Mutating a nanobody against Arabidopsis CPL3

The target is RNA polymerase II C-terminal domain phosphatase-like 3 (CPL3) from Arabidopsis thaliana.

Target sequence: FASQKLSLVLDIDHTLLNSAKFNEVESRHEEILRKKEEQDREKPYRHLFRFLHMGMWTKLRPGIWNFLEKASKLYELHLYTMGNKLYATEMAKLLDPKGVLFNGRVISKGDDGDPLDGDERVPKSKDLEGVMGMESSVVIIDDSVRVWPQHKMNLIAVERYLYFPCSRRQFGLLGPSLLEL

Starting nanobody, numbered sequentially along the chain: EVQLVESGGGLVQPGGSLTLSCAASGFTFSEYWLAWYRQAPGKKRELVAGIHSGGSTWYDDSVKGRFTISRDNAKNSVYLQMNSLRAEDTAVYYCARSETSYGYGWMNVWGQGTLVTVSS

Computed backbone of the complex, before any changes:
Amino acid sequence: FASQKLSLVLDIDHTLLNSAKFNEVESRHEEILRKKEEQDREKPYRHLFRFLHMGMWTKLRPGIWNFLEKASKLYELHLYTMGNKLYATEMAKLLDPKGVLFNGRVISKGDDGDPLDGDERVPKSKDLEGVMGMESSVVIIDDSVRVWPQHKMNLIAVERYLYFPCSRRQFGLLGPSLLEL
Amino acid sequence: EVQLVESGGGLVQPGGSLTLSCAASGFTFSEYWLAWYRQAPGKKRELVAGIHSGGSTWYDDSVKGRFTISRDNAKNSVYLQMNSLRAEDTAVYYCARSETSYGYGWMNVWGQGTLVTVSS
């Protein structure tokens, strides 16, 4: 149809936000985070969250709320993560508290392991299976090119959002994280 | 060695109940999210219920109100209480632990599975 919206597929981690488990955050950094979270609560658009029920901190990328509002007018939004469904559900609630942006278009791959094969250390890849619409009409935003081996033409790669020190270590990066600046 | 071991599966009539148990070892149990998945013959594995490290729970709509997930951090165990069982609940049930890498988070530890058969 001529009026049909394009699909926009959004990666979560290091693209829209950065998360860290409580046990991955040093005591000195937790003190800083608690103060920042307290100050962030005073702002109209929250970007830093302490989730006791999940045991983790989450920091949203600057500009995300304005981006999601504008993108939702132009695209059918999809969330797509290599994480598990428990995580994806909570992040979808965080990013779409009114339930009007994604409408169940949330894809999680972290549940796909084979119990009989044990621990899988080979990185999994993403594909457009389960994304509505023609492949040529899909735009992908992700910080990781290598997870899209078959859809690089659709991919807009973005700079990784690495707020927490543990996230920088995960990617082998030297120097301070954004939290430390 | 990190391990999850399920028990409690068996044959039960429709409307019956079972309690599945999953014993965990080799990691700091209280810090991890745990979940029950199931896989029926010829179908994809699906998440049935999950429990976060802080104790909040999640249920698939097909089991909500009938199944209850719980954890006992002192015993390193997670449980699935299954009530009002139906034929469509027949599956192998797996206990799984999350290990979210915030770039590539996935369920990375699985038990061997325990079979639940709901049949007249």
């Amino acid at each position: 149809f001529a009026s049909q919206k394009l699909s926009l597929v959004l990666d979560i981690d290091h693209t829209l936000l950065n998360s860290a488990k409580f046990n991955e955050v040093e005591s000195r950094h937790e003190e800083i985070l608690r103060k920042k979270e307290e100050q962030d609560r005073e702002k109209p658009y929250r970007h830093l969250f302490r989730f006791l029920h999940m045991g983790m901190w989450t920091k949203l990328r600057p500009g995300i709320w304005n981006f999601l509002e504008k993108a939702s007018k132009l695209y059918e939004l999809h969330l797509y993560t290599m994480g598990n469904k428990l995580y994806a559900t909570e992040m979808a609630k965080l990013l779409d508290p009114k339930g009007v942006l994604f409408n169940g278009r949330v894809i999680s791959k972290g549940d796909d392991g084979d119990p009989l094969d044990g621990d899988e250390r080979v990185p999994k890849s993403k594909d457009l299976e389960g994304v509505m619409g023609m492949e040529s009409s899909v735009v992908i935003i992700d910080d990781s090119v290598r997870v899209w081996p078959q859809h690089k033409m659709n991919l807009i790669a973005v700079e990784r959002y690495l707020y927490f020190p543990c996230s920088r270590r995960q990617f082998g990066l030297l120097g301070p994280s954004l939290l430390e600046l | 060695e990190v391990q999850l071991v399920e028990s409690g599966g068996g044959l039960v009539q429709p409307g019956g109940s079972l309690t599945l148990s999953c014993a965990a070892s080799g990691f700091t149990f209280s810090e991890y999210w745990l979940a029950w998945y199931r896989q029926a013959p010829g179908k994809k594995r699906e998440l049935v219920a999950g429990i976060h490290s802080g104790g909040s729970t999640w249920y698939d709509d097909s089991v909500k109100g009938r199944f209850t997930i719980s954890r006992d951090n002192a015993k390193n165990s997670v449980y699935l209480q299954m009530n009002s069982l139906r034929a469509e609940d027949t599956a192998v049930y797996y206990c799984a632990r999350s290990e979210t890498s915030y770039g590539y988070g996935w369920m990375n530890v699985w038990g061997q599975g325990t079979l639940v058969t709901v049949s007249s």

All structures and outcomes here are computed predictions, untested by experiment.

Step 1. The binder's H52, in CDR2, rests against target H53, M54 and E90. Does H52V leave predicted affinity intact?

Result: No, it probably drops, and the starting design remains the baseline. V52 reaches only target H53, the binder shifts, and its E31 and W33 lose hydrogen bonds. Valine may be too short to fill this site.

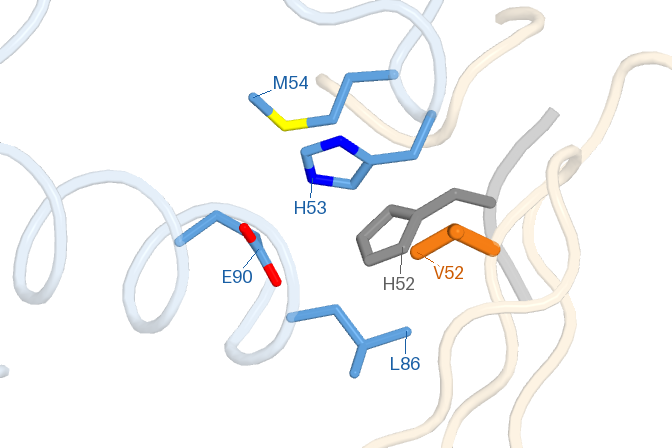
H52V beside target H53, M54, L86 and E90, with the old side chain gray, the new one orange and target residues blue. In every panel, a dashed line is a polar contact in that particular model; only those that persist from model to model count as bonds in the text.

Step 2. The binder's E31, in CDR1, hydrogen-bonds to target N23, and its S53, in CDR2, to the backbone of target M54. Is E31Q+S53A neutral for binding?

Result: No, it is predicted to be highly detrimental. No reliable pose emerges, so new contacts cannot be read. Alanine lacks serine's hydroxyl, a possible cause, but S53A is not tested alone.

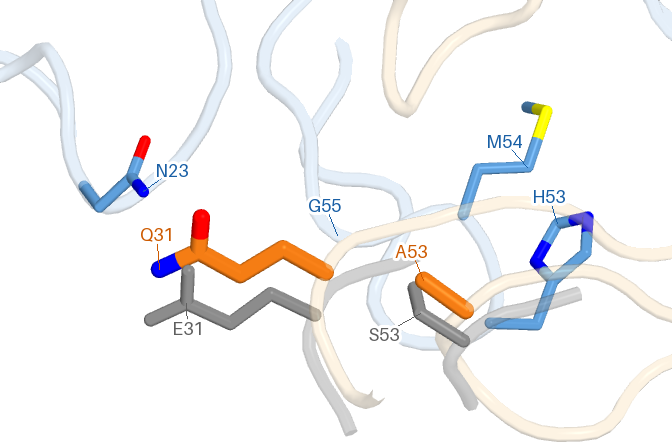
E31Q+S53A with target N23, H53, M54 and G55.

Step 3. The binder's S101, in CDR3, only grazes target Q170, while its E31 bonds to target N23. Is binding preserved in the E31Q+S101E variant?

Result: No, predicted binding is greatly reduced, and the binder's placement is again uncertain. A longer, negatively charged side chain may be unwelcome at 101, though this pair cannot separate the two mutations.

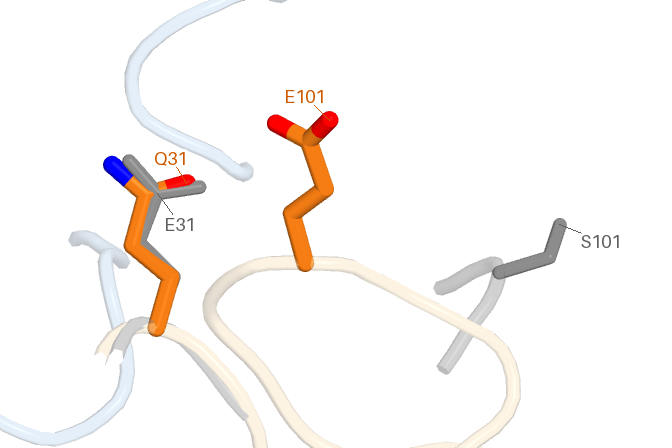
E31Q+S101E, with the old binder laid onto the new pose and no target residue near enough to draw.

Step 4. The binder's E31 lies against target N23 as well as bonding to it. What happens to binding with E31Q alone?

Result: Very little in the prediction, so E31 stays. Glutamine keeps the hydrogen bond, suggesting the charge is dispensable. The two preceding losses therefore likely stem from S53A and S101E, alone or in combination with E31Q.

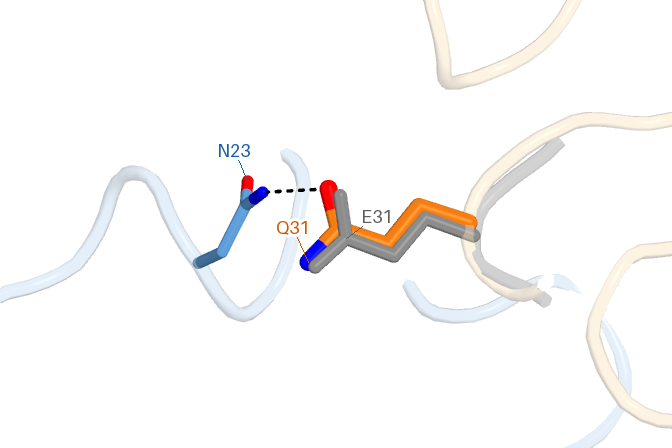
E31Q beside target N23.

Step 5. The binder still has H52 against target H53, M54 and E90. True or false: H52Y would outperform the baseline in binding.

Result: True, as modelled, and H52Y is carried forward. Tyrosine keeps those neighbours, adds packing against target L86, and hydrogen-bonds to E90 and the L86 backbone. The larger ring plausibly fills the space between the target's loop and helix more completely.

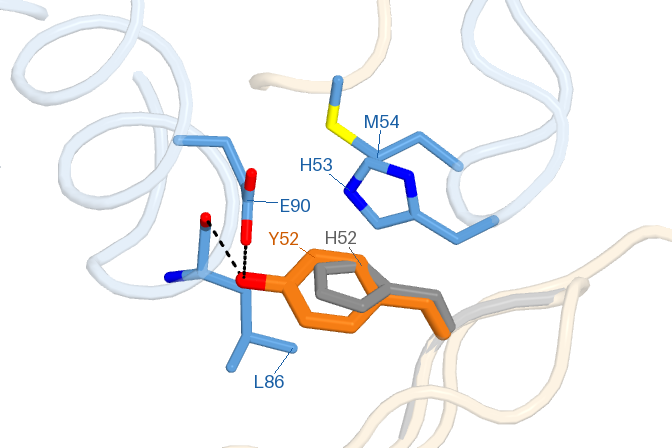
H52Y among target H53, M54, L86 and E90.

Step 6. In CDR2, the binder's S53 bonds to the target's M54 backbone, and its S56 leans on target H53. Would S53Q+S56N be expected to raise or lower binding?

Result: Neither, and the baseline stands. N56 still meets target H53, while Q53 gives up the hydrogen bond. New contacts elsewhere, including a bond from binder S101 to target K21, may compensate. Serine at 53 thus appears replaceable in this setting.

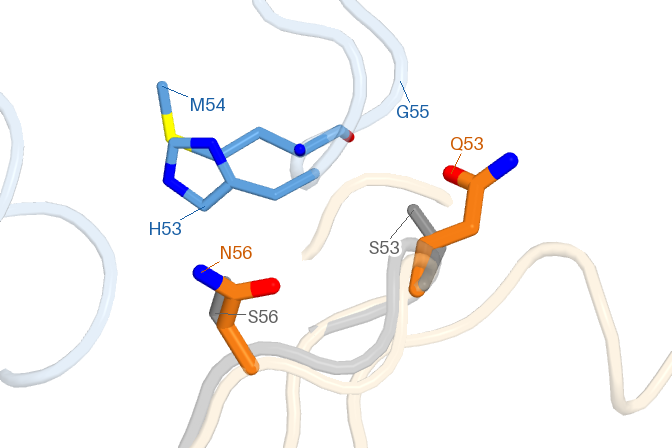
S53Q+S56N with target H53, M54 and G55.

Step 7. In CDR3, W106 lies against target G110 and K124, while M107 touches target N84 and shares a backbone hydrogen bond with G110. Does W106Y+M107T leave affinity intact?

Result: No, predicted affinity actually increases, and both mutations join the baseline. Y106 has no lasting target contact and T107 merely brushes target E120, but the pose shifts and binder S98 gains a hydrogen bond to target N84. The contacts hardly explain the gain; smaller side chains may let the loop settle better.

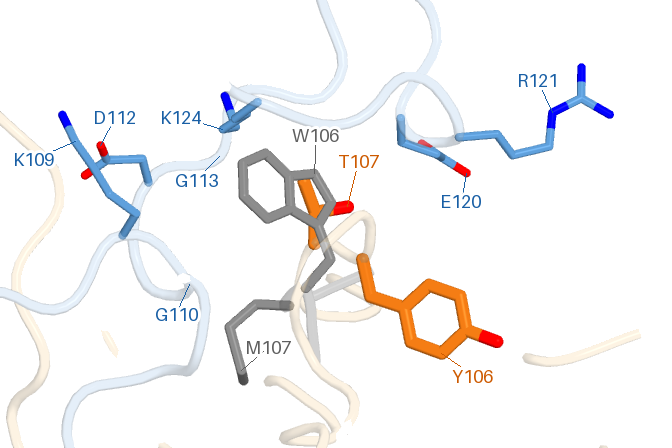
W106Y+M107T with target residues including G110, E120 and K124.

Step 8. In CDR3, Y104 sits against target D13 and M82, and T107 skims target E120. Is Y104F+T107K a neutral change for binding?

Result: Yes, it is predicted to be neutral, and is not kept. The pose shifts, F104 meets target F171, and K107 finds no steady partner. A new salt bridge from binder R45 to target E120 may offset the lost packing.

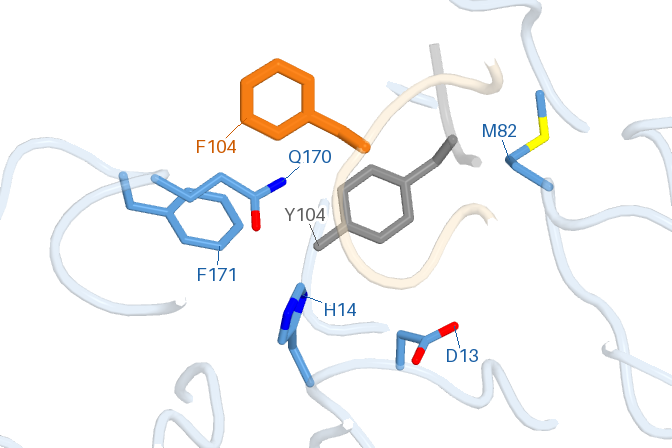
Y104F with target D13, H14, M82, Q170 and F171.

Step 9. The binder's S98, in CDR3, hydrogen-bonds to target N84. Is binding preserved in the S98V variant?

Result: Yes, computed binding is essentially preserved, and the baseline is unchanged. Valine cannot form that bond but nestles against N84, apparently an even trade.

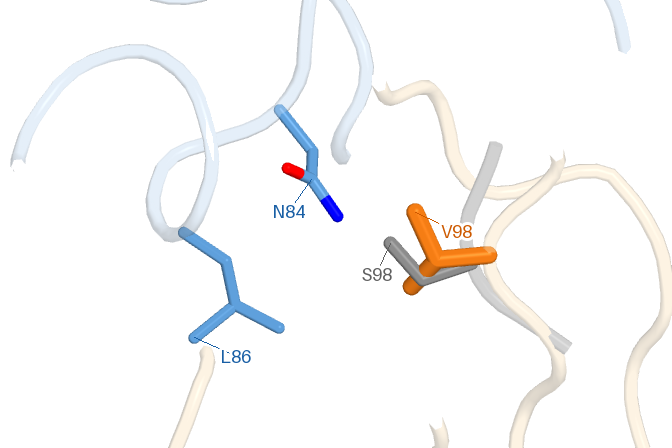
S98V near target N84 and L86.

Step 10. The binder's W33, in CDR1, contacts target M54, M56, L86 and Y87 and hydrogen-bonds to the M54 backbone. What happens to binding if we go with W33Y?

Result: Predicted binding gets far weaker, with no dependable pose, so W33 stays. Tyrosine probably cannot both cover this hydrophobic patch and place a hydrogen-bond donor as tryptophan's double ring does.

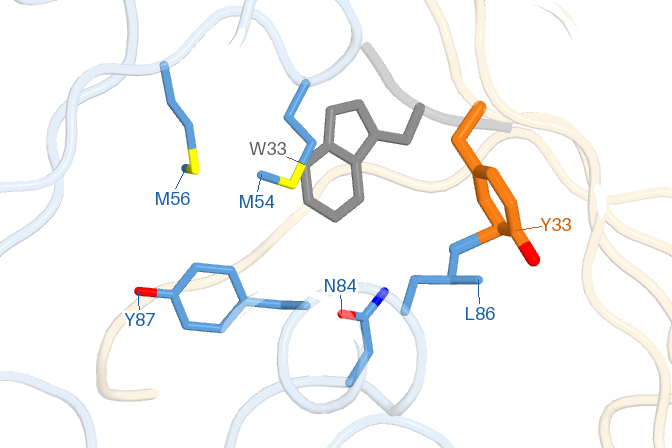
W33Y with target M54, M56, N84, L86 and Y87.

Step 11. At opposite ends of CDR3, S98 bonds to target N84, and N108 lightly touches target N84 and G110. True or false: S98T+N108D would outperform the baseline in binding.

Result: True, by prediction, and this becomes the baseline. T98 keeps the bond to N84, while D108 just reaches target R121 and V122. Threonine may combine serine's hydroxyl with valine's branched shape, and aspartate may suit the nearby positive arginine. Neither mutation is tested separately.

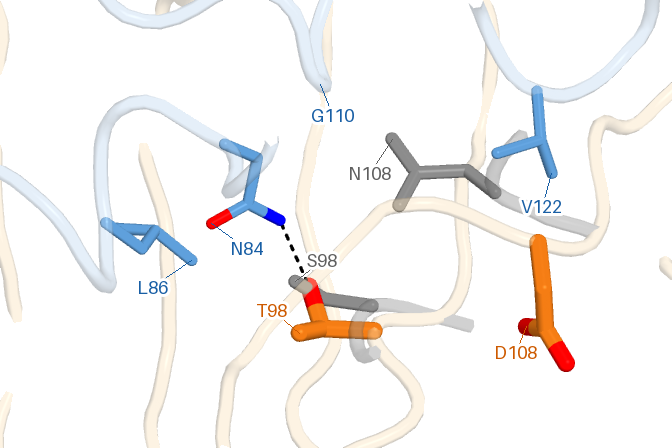
S98T+N108D with target N84, L86, G110 and V122.

Step 12. The binder's G54, in CDR2, bonds backbone to backbone with target H53. Relative to the baseline, would G54S be expected to raise or lower binding?

Result: Neither, so glycine remains. Serine bonds to the same backbone and adds packing against H53, but binder E31, S53 and T107 lose hydrogen bonds as W110 gains one. The changes seem to cancel.

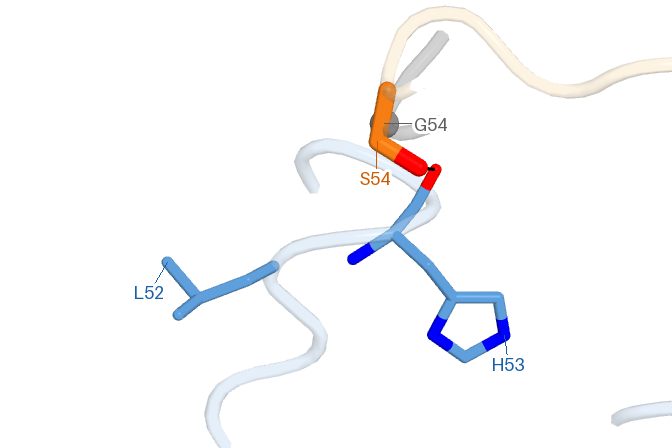
G54S beside target L52 and H53.

Step 13. The binder's G50, in CDR2, makes only faint contact with target L86. Does G50F leave affinity intact?

Result: No, modelled affinity drops sharply, and G50 is retained. Phenylalanine presses against target L86, while binder W33 loses its contacts with L86 and Y87. The added ring probably crowds tryptophan off its patch.

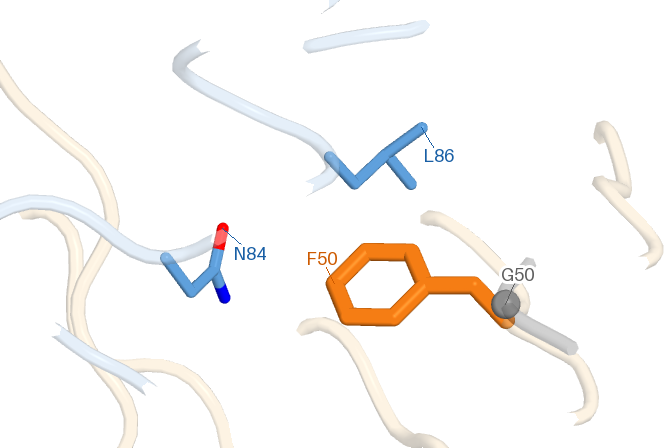
G50F near target N84 and L86.

Step 14. The binder's Y52 touches target H53, M54, L86 and E90, hydrogen-bonding to the latter two. Is Y52L neutral for binding?

Result: Yes, the prediction is about the same, and Y52 stays. Leucine keeps all four neighbours without either bond. Together with valine's probable loss, this suggests that filling the site as far as L86 matters more than hydrogen bonding.

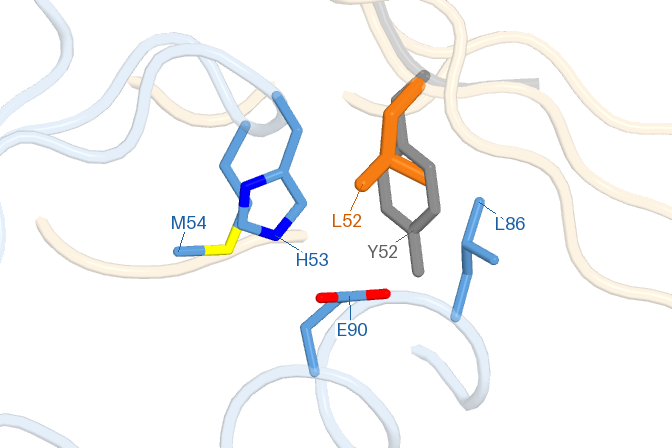
Y52L among target H53, M54, L86 and E90.

The best design is the baseline from step 11, carrying H52Y+S98T+W106Y+M107T+N108D. It is predicted to bind far better than the start, with a confidently modelled interface.

Final sequence: EVQLVESGGGLVQPGGSLTLSCAASGFTFSEYWLAWYRQAPGKKRELVAGIYSGGSTWYDDSVKGRFTISRDNAKNSVYLQMNSLRAEDTAVYYCARTETSYGYGYTDVWGQGTLVTVSS

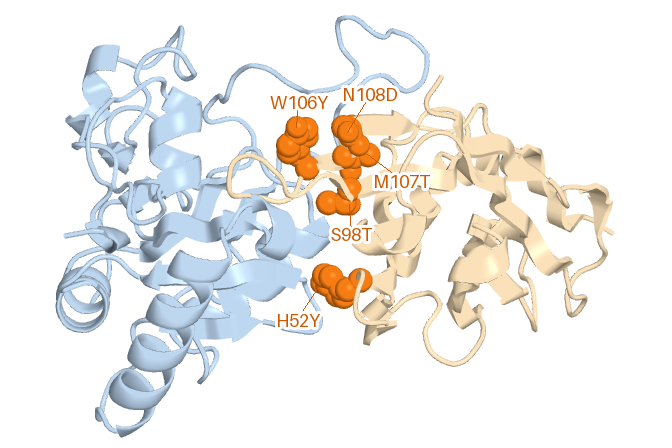
The final complex, with the target pale blue, the binder pale orange and side chains that differ from the start as orange spheres.

Against this target, the predictions favor tryptophan at binder position 33, covering target M54, M56, L86 and Y87, with tyrosine or leucine at 52 and glycine leaving room at 50. In CDR3 they favor two pairs: the smaller Y106 with T107, and the hydroxyl-bearing T98 with acidic D108. In the final model both threonines hydrogen-bond to target N84, and Y106 meets target V122. Framework Y37 and R45 bond to the target's D111 loop, though neither is varied.

Binder positions 31, 54, 56 and 104 appear to tolerate the modest changes tried. The predictions argue against tyrosine at 33, a bulky ring at 50, probably valine at 52, and S53A or S101E, at least alongside E31Q.